Q: The target is LolA, the outer membrane lipoprotein carrier protein, from Candidatus Firestonebacteria. The binder is an 87-residue minibinder. How does the starting design sit?
Target sequence: MINLKKYLKKAKRLDDMRVLLLLFLFTGLVFPLNYDEAIEKLTDSFNNKLETFRADVTQEVKMADMAEPQVLTGKITIKKPDKIMLEYTAPVKQDIISDGKTLWVYFKEQNQVIVQDVSGGENKDNIIFQLPKYLKFLKEKYVGSLKEEEKYEEKEAVLLEFVPKTEWEDFTRIKLWVDKENWLPFSTTVYVGESNCITVRFSNIKTNETAEDSVFDFKVPEGVEKITSLLQ
Starting binder sequence: MRRRRGKFREIFEILPEYYKRKKNEDDNNPAFILSGSNVFPFLIPYLEDDNPEAKELLLRVFRVSLKSVSGPEAEEVLREIEEVLRR

Predicted starting complex, target first:
């Protein structure tokens, strides 16, 4: 019979459930980021907020048979949609430059420059790094996850980690570190098998500073051999 | 013969073995062999789409990088890389 107290507890419990539903609505605003939200913020930052990107760059190549990683240092400037200036200065002097129509890979110490047309037609589908195309490749072939907000040194960042969907994919893991202040990537590591990886890292990042188109003009210096064919 | 994982995995297996041999035999070139991989991180999505311009660029970069260690071994390594990329 009973149970007026049970009915009152049930009624109080229902009110508690309504409060819990309201708390879920509010606490949804305080939950940590998930993977999809991180991808959305990263995509929005690159597509809608970034015009120019300038940084110091470090490339680290680690291979099993090397006692120490090979480290290249340099500077990068990107102007969307299609301009890049990447200047490696040590230990190898190599420049990778495009004005969106032509790509130059300049080997200063060999006095040689590779010259390649990258205009690709009217849809601007050239072979210069594009973050959206990179994310599309990852989504198609890899399983992405957010590995939480590990501090990268003292920087607030998220780590996105990608593992292959099948054993036939080229990379065994890809790591992408994204800065939570600007939602741009600042380090990526591509793992090739068990022992080999390539890391590209950016520091001293500057965004949306004016970059003149002439920064991306390359004039082949006198005495430099142009390579325009595989037969060369 | 059974296919191994991914064609870029094969390239990054070829290069370390070549680098090790040349470092032991030749004082002046380990950094140039690996400089062929410097464009690679920026080409990944295009290479994964079998983009012919990206593959051609990568081959040209390796040819320049390997030229400074000329000889039949360097030409064989370049042929191996070319074969992998054309699959």
């Amino acid at each position: 019979m009973i149970n007026l107290k049970k009915y009152l507890k049930k009624a109080k419990r229902l009110d508690d459930m309504r409060v819990l539903l309201l708390l879920f609505l509010f606490t949804g605003l305080v939950f940590p980021l998930n993977y999809d939200e991180a991808i959305e913020k990263l995509t929005d930052s690159f597509n809608n907020k970034l015009e120019t990107f300038r940084a110091d760059v470090t490339q680290e190549v680690k291979m099993a048979d090397m006692a120490e990683p090979q480290v290249l240092t340099g500077k990068i400037t990107i102007k969307k949609p299609d301009k890049i200036m990447l200047e490696y200065t040590a230990p190898v002097k190599q420049d990778i430059i495009s004005d969106g129509k032509t790509l130059w890979v300049y080997f200063k110490e060999q006095n040689q420059v590779i010259v390649q047309d990258v205009s690709g037609g009217e849809n601007k589908d050239n072979i210069i790094f594009q973050l959206p195309k990179y994310l599309k490749f990852l989504k198609e072939k890899y399983v992405g996850s957010l590995k939480e907000e590990e501090k990268y040194e003292e920087k607030e960042a998220v780590l996105l980690e990608f593992v292959p969907k099948t054993e036939w994919e080229d990379f065994t893991r890809i790591k992408l570190w994204v800065d939570k202040e600007n939602w741009l990537p600042f380090s990526t590591t591509v793992y090739v098998g068990e022992s080999n990886c390539i890391t590209v890292r950016f520091s001293n990042i500057k965004t949306n500073e004016t970059a003149e188109d002439s920064v991306f003009d390359f004039k082949v210096p006198e005495g430099v051999e142009k390579i325009t064919s595989l037969l060369q | 013969m059974r296919r191994r994982r991914g064609k870029f995995r094969e390239i990054f297996e070829i290069l370390p073995e070549y680098y090790k041999r040349k470092k032991n035999e030749d004082d002046n070139n380990p950094a140039f062999i690996l400089s062929g991989s410097n464009v690679f991180p920026f080409l990944i999505p295009y290479l994964e789409d079998d983009n012919p311009e990206a593959k051609e660029l990568l081959l040209r970069v390796f040819r320049v990088s390997l030229k400074s260690v000329s000889g039949p071994e360097a030409e064989e390594v370049l042929r191996e890389i070319e074969e992998v990329l054309r699959r």

A: In the modelled complex, three binder helices share the work. On helix 1, F12 packs against the target's M63, V192 and I198, while the backbone of F8 hydrogen-bonds to D170. Helix 2 is the most buried: F42 meets L86 and F129, L43 meets I127, I44 sits among Y134, F137, F171 and V190, and the side chain of Y46 hydrogen-bonds to the backbone of N126 and I128. On helix 3, L57 packs on L103 and I127, V61 and V64 reach F107 and I114, and R60 hydrogen-bonds around V115, Q116 and T228. Everything here, structures and binding outcomes alike, is computed from predicted interfaces; none of it has been measured.

Q: Start with L43F/R60E. L43 is on helix 2, against the target's I127; R60 is on helix 3. Quick sanity check: gain, loss, or wash?

A: Loss, by prediction. F43 still packs on I127, so that contact survives. E60 keeps only its packing on I114: the hydrogen bonds to Q116 and to the backbone of V115 and T228 go, as does the packing on T228 and S229. Swapping a long positive side chain for a shorter negative one probably costs those bonds, though the two mutations aren't separated. The starting design remains the working design.

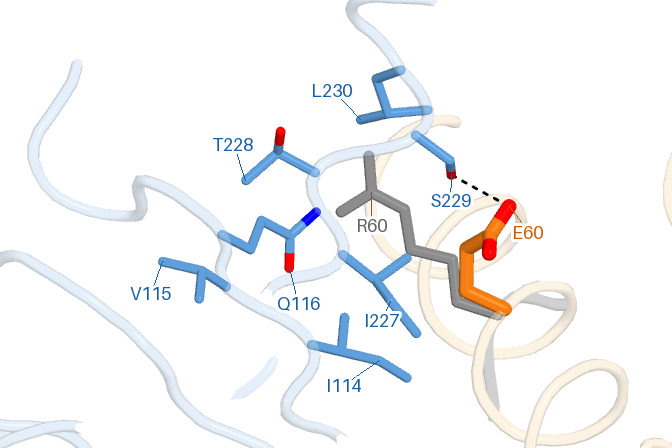
Close-up of R60E, with the old side chain in gray, the new one in orange and target residues in blue, including I114, V115, Q116 and T228. Only one of the repeated predictions is pictured each time, with dashes for its possible hydrogen bonds; the text follows the consensus of the predictions, so the two can differ.

Q: Next, E17Y/D49Y. E17 on helix 1 makes only slight contact with the target's D65. D49 on helix 2 forms a salt bridge with K133 but lies near the like-charged E140. Can I order it without worrying about losing binding?

A: Yes, predicted binding should hold steady. Y17 has no lasting contact with the target. Y49 gives up the salt bridge, packs on F137 and K141, and hydrogen-bonds to E140. Tyrosine can both pack and hydrogen-bond, which may offset the lost charge pair. The working design doesn't change.

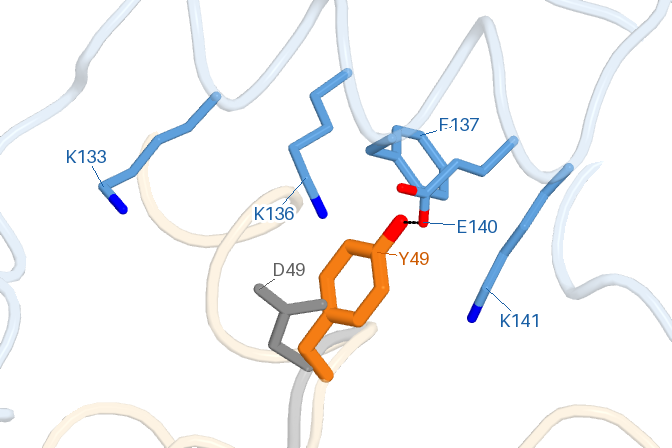
Close-up of D49Y near the target's K133, F137, E140 and K141.

Q: Suppose Y19D/D49E were present. Y19, on helix 1, packs on the target's M66, and D49 is the same position as before. Would this binder become a poorer binder of the target?

A: No, about as good as before, according to the prediction. D19 loses the contact with M66 and finds no steady replacement. E49 keeps the salt bridge with K133, as expected when one acid replaces another. The backbone hydrogen bond from F12 to N196 also disappears, while V64 gains packing on Q112. The working design stays put.

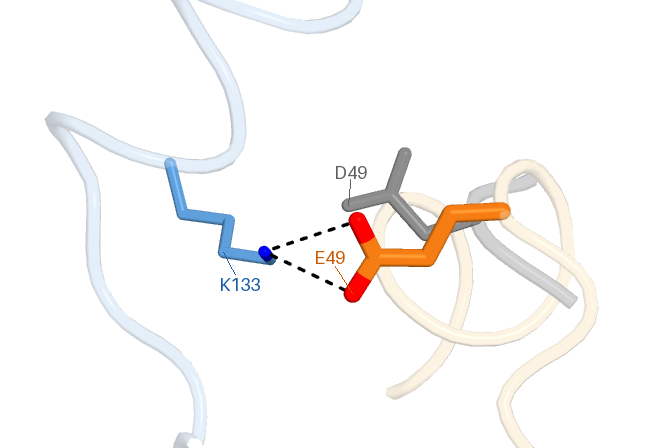
Close-up of D49E beside the target's K133.

Q: Assess whether L43N/V64T damages binding to the target. L43 packs on I127, and V64, on helix 3, packs on F107 and I114.

A: It does; predicted binding suffers badly. N43 has only a faint contact with I127. T64 keeps F107 but trades I114 for Q112. Further away, N38 loses its hydrogen bond to Q94 and F40 loses its packing on F171. Both mutations put a polar side chain against hydrophobic target residues, a likely reason for the large drop, but their shares can't be told apart. The variant is set aside.

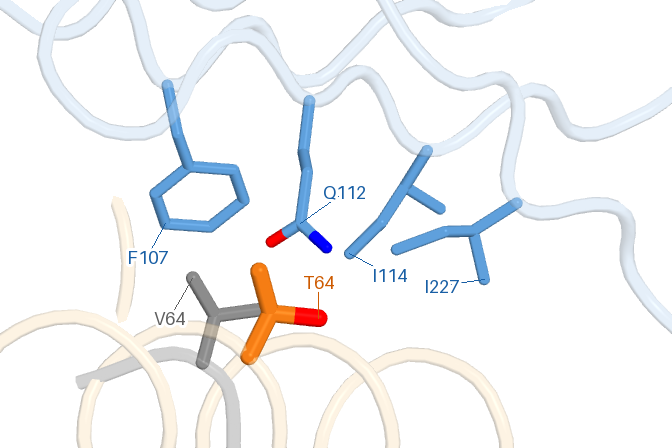
Close-up of V64T near the target's F107, Q112 and I114.

Q: Would the A31Y/E53Q variant bind the target weaker than the working design, or stronger? A31, on helix 2, lightly touches Q70 and V92. E53, on helix 3, hydrogen-bonds to Q116 through its backbone.

A: Probably neither; the two are predicted to be roughly equal. Y31 packs on V92. Q53 keeps the backbone bond to Q116, adds a side-chain hydrogen bond to the backbone of D117, and packs on I127. The contacts look richer, and they don't explain why the prediction fails to improve. The working design stands.

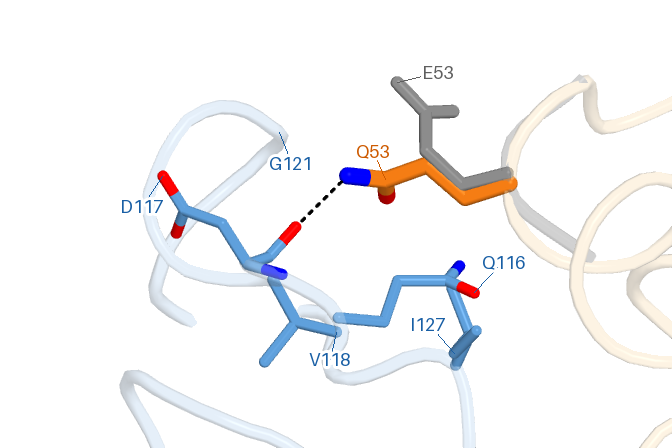
Close-up of E53Q near the target's Q116, D117 and I127.

Q: True or false: F32V/K67G would boost the binder's affinity for the target. F32, on helix 2, packs on V92, E109 and Q110; K67, on helix 3, has no steady target contact.

A: False; predicted affinity stays level. V32 only grazes V92 and Q110, and G67 is as uninvolved as the lysine was. Elsewhere, F42 adds packing on I84 and V64 adds Q110 and Q112, while Y46 loses its packing on I128. Two of F32's three partners are polar or charged, so the aromatic ring may have been earning little there. Nothing is carried forward.

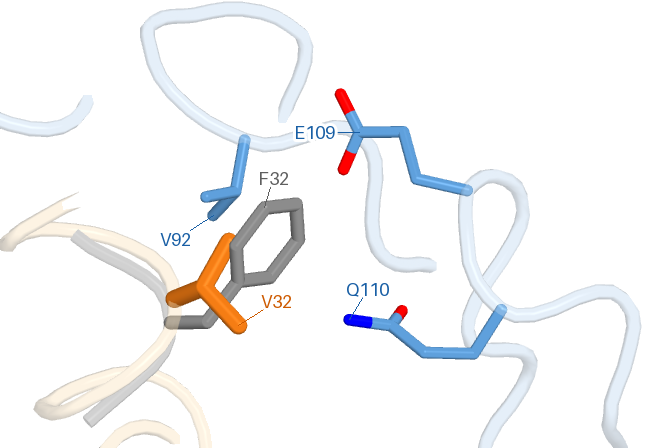
Close-up of F32V near the target's V92, E109 and Q110.

Q: Quick sanity check on F12Y/L57K: gain, loss, or wash? F12 packs on M63, V192 and I198, and L57 on L103 and I127.

A: Loss, and a large one by prediction. Y12 keeps all three packing partners and adds N196, although its backbone bond to N196 goes. K57 leaves L103 and I127 and packs on Q116 instead. The whole pose shifts, and F40 loses F171 and I198. A charged lysine suits that hydrophobic spot poorly, which makes it a plausible culprit, but the pair was not split. The working design is still the starting one.

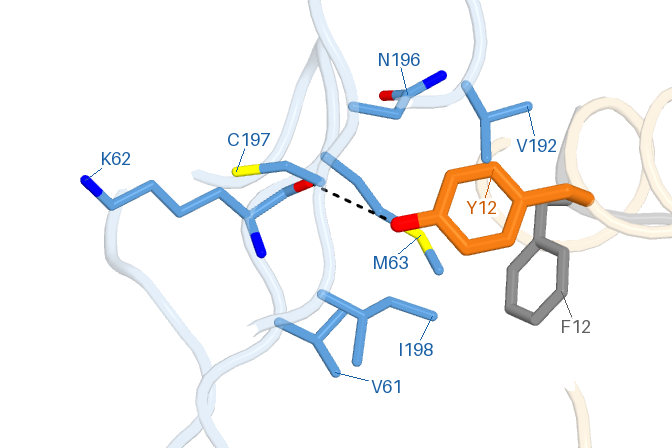
Close-up of F12Y near the target's M63, V192, N196 and I198.

Q: Can I order P16S/N38S without worrying about losing binding? P16, on helix 1, packs on M63. N38, on helix 2, hydrogen-bonds to Q59 and Q94 and packs on Y88 and Q94.

A: Yes, binding should improve, the prediction says. S16 still packs on M63. S38 keeps the hydrogen bond to Q94 but drops the one to Q59 and the packing on Y88. Nearby, L34 picks up V61, P30 picks up Q70, and F12 packs on N196 while losing its backbone bond there. These contacts don't clearly account for the gain, and neither mutation can be credited alone. Both are carried forward in the new working design.

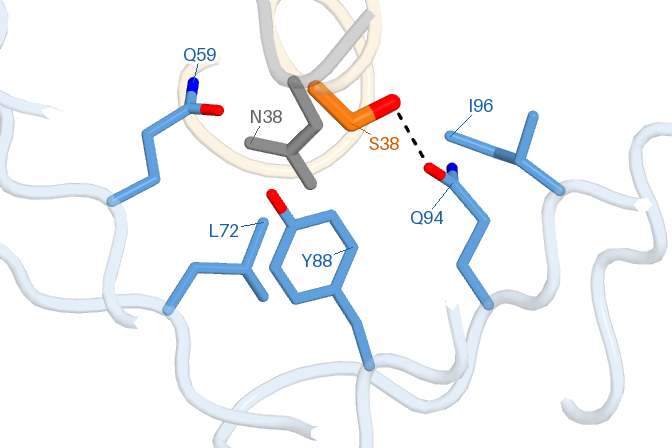
Close-up of N38S near the target's Q59, Y88 and Q94.

Q: Suppose P30E/E48A were added. P30 now packs on Q70. E48, on helix 2, packs on F137 and D170 and forms a salt bridge with K141, but it is close to the like-charged E169 and D170. Would this become a poorer binder of the target?

A: No, a better one, as predicted. E30 still packs on Q70. A48 keeps F137 and gives up both D170 and the salt bridge. Removing a negative charge beside E169 and D170 may relieve repulsion worth more than the lost salt bridge, though P30E came along too. Both mutations join the working design.

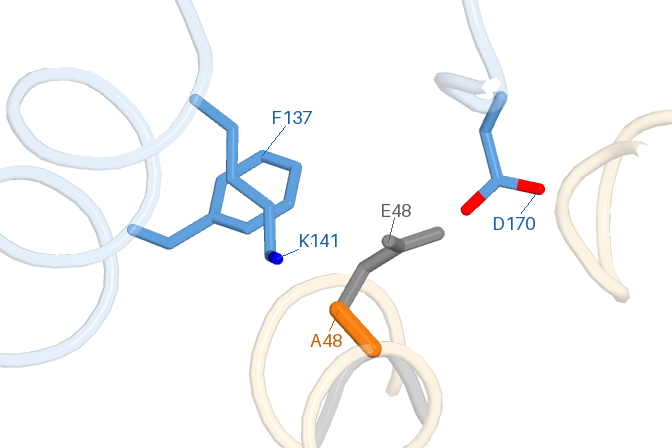
Close-up of E48A near the target's F137, K141 and D170.

Q: Assess whether F8M/Y19W damages binding to the target. F8 packs on D170 and F171 and makes its backbone bond to D170; Y19 packs on D65 and M66.

A: It doesn't; predicted binding is stable. M8 keeps every one of those contacts, and W19 still covers D65 and M66. Around them, L15 gains M63 and F40 gains F171, while S16 loses M63 and K20 loses D65. One bulky hydrophobic side chain seems able to stand in for another at position 8. The working design is kept.

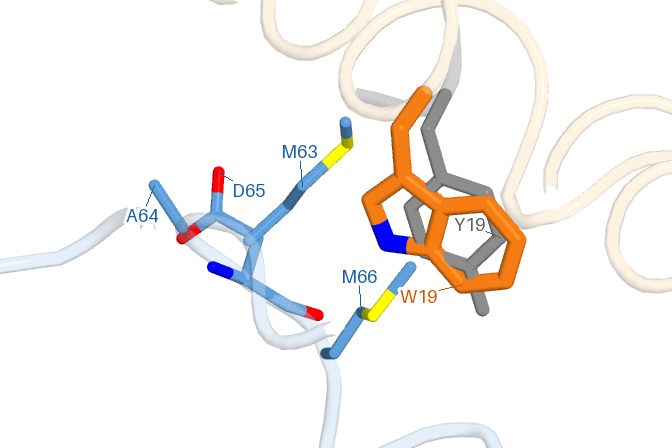
Close-up of Y19W near the target's D65 and M66.

Q: Would the E53W/L57V variant bind the target weaker than the working design, or stronger? E53 now also packs on K124, and L57 remains on L103 and I127.

A: Probably neither; the prediction has them roughly equal. W53 loses the backbone bond to Q116 but packs on Q116, V118, N126 and I128 and hydrogen-bonds to N126. V57 keeps L103 and exchanges I127 for Q116. Y46 loses its bonds to the backbone of N126 and I128 and gains one to that of I127. New contacts and lost ones may simply cancel. No change is adopted.

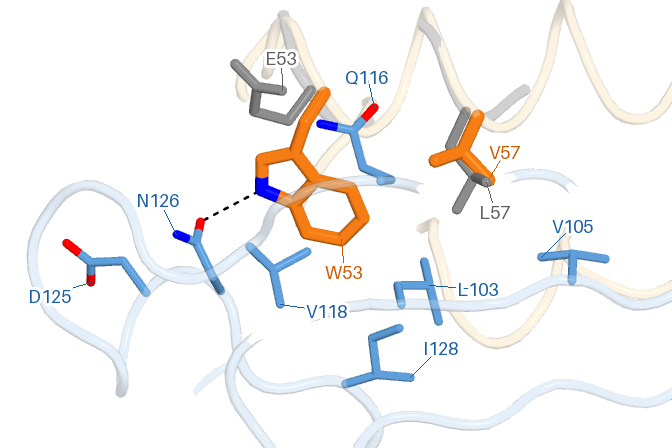
Close-up of E53W and L57V near the target's L103, Q116, V118, N126 and I128.

Q: True or false: F12T/L57Y would boost the binder's affinity for the target. F12 now packs on M63, V192, N196, C197 and I198.

A: False; predicted affinity goes down. T12 keeps only V192 and N196. Y57 holds on to L103 and I127 and adds V105, I114 and Q116, yet E53 loses its backbone bond to Q116. The small, more polar threonine leaves much less hydrophobic contact, so it is the likelier cause, but not a proven one. The working design stays as it is.

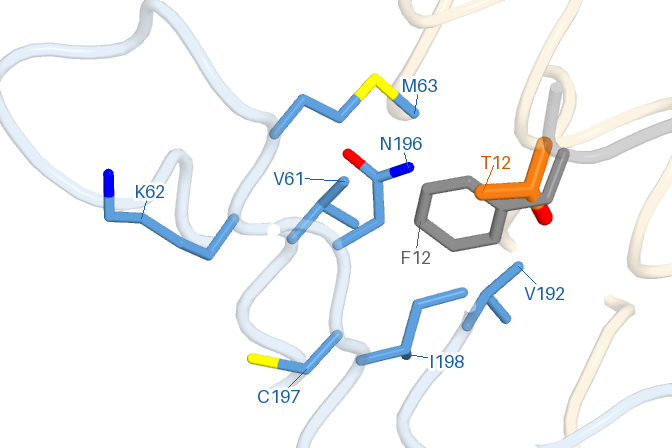
Close-up of F12T near the target's M63, V192, N196, C197 and I198.

Q: Quick sanity check on R5Y/L59V: gain, loss, or wash? R5, in the loop before helix 1, brushes E167 and W168; L59, on helix 3, packs on L230.

A: Wash, by prediction. Y5 packs properly on E167 and W168, while V59 loses L230. An aromatic contact gained at one edge may balance a hydrophobic one lost at another. The working design is unchanged.

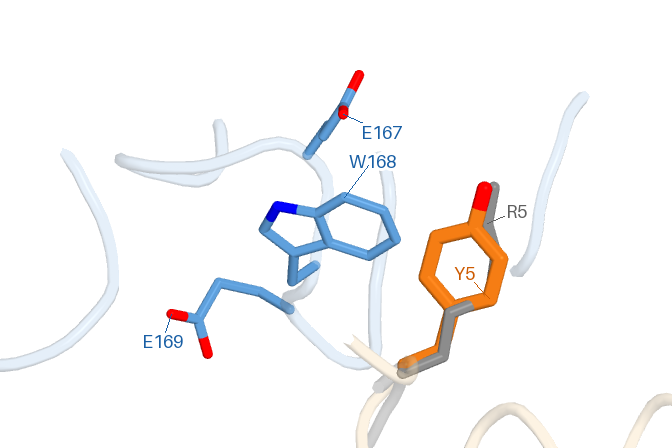
Close-up of R5Y near the target's E167 and W168.

Q: Can I order V39T/E56L without worrying about losing binding? V39, on helix 2, packs on I96; E56, on helix 3, has slight contact with Q116 and L230.

A: Yes, predicted binding should hold steady. T39 still packs on I96, and L56 barely reaches Q116. E53 gains a side-chain hydrogen bond to Q116, and R60 gains packing on I227. Neither mutated position loses much, which fits a level result. The working design carries on.

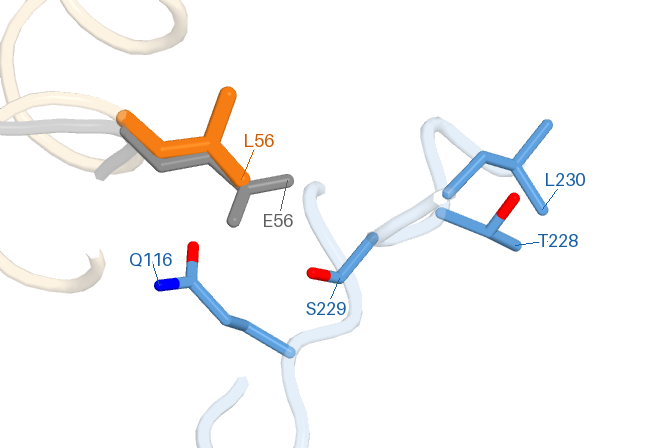
Close-up of E56L near the target's Q116 and L230.

Q: Suppose R5Y/E53K were present, with R5 at E167 and W168 and E53 at Q116 and K124. Would this binder become a poorer binder of the target?

A: No, about as good as before, on the prediction. Y5 again packs on E167 and W168. K53 keeps the backbone bond to Q116, adds a side-chain bond to the backbone of D117, and packs on the oppositely charged D125 instead of K124. R60 loses its hydrogen bond to Q116, which may offset those additions. The working design is retained.

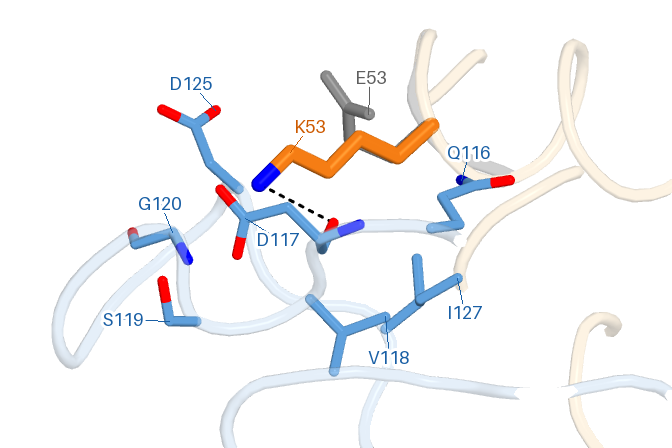
Close-up of E53K near the target's Q116, D117 and D125.

Q: So which design finishes on top?

A: The one carrying P16S, N38S, P30E and E48A, predicted to bind far better than the start.
Final binder sequence: MRRRRGKFREIFEILSEYYKRKKNEDDNNEAFILSGSSVFPFLIPYLADDNPEAKELLLRVFRVSLKSVSGPEAEEVLREIEEVLRR

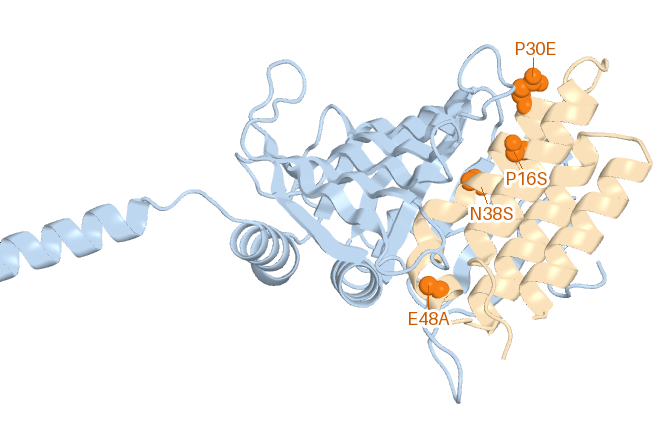
The whole final complex, with the target in pale blue, the binder in pale orange and the side chains that differ from the start as orange spheres.

Q: What does this target want from a binder?

A: The predictions favor a hydrophobic core with a few well-placed polar contacts. Position 12 looks best as a large aromatic that covers M63, V192 and I198; threonine there came with a loss. Tyrosine kept the packing, but its variant also carried L57K, so its own effect is unclear. Position 57 faces L103 and I127 and seems to want an uncharged side chain: valine was tolerated, while lysine came with a large loss. Keep positions 43 and 64 hydrophobic, against I127 and against F107 and I114, since making both polar together was costly. F42 and I44 fill similar hydrophobic ground but were never varied.

R60 is worth keeping for its hydrogen bonds around V115, Q116 and T228, with the caveat that R60E was only tried beside L43F. Near E169 and D170, avoid adding negative charge: alanine at 48 was part of a gain. Serines at 16 and 38 and glutamate at 30 also belong to winning pairs, but their separate worth is unknown.

The rim is forgiving. Positions 5, 19, 49 and 53 accepted quite different side chains with no predicted change, so extra contacts there shouldn't be mistaken for extra affinity.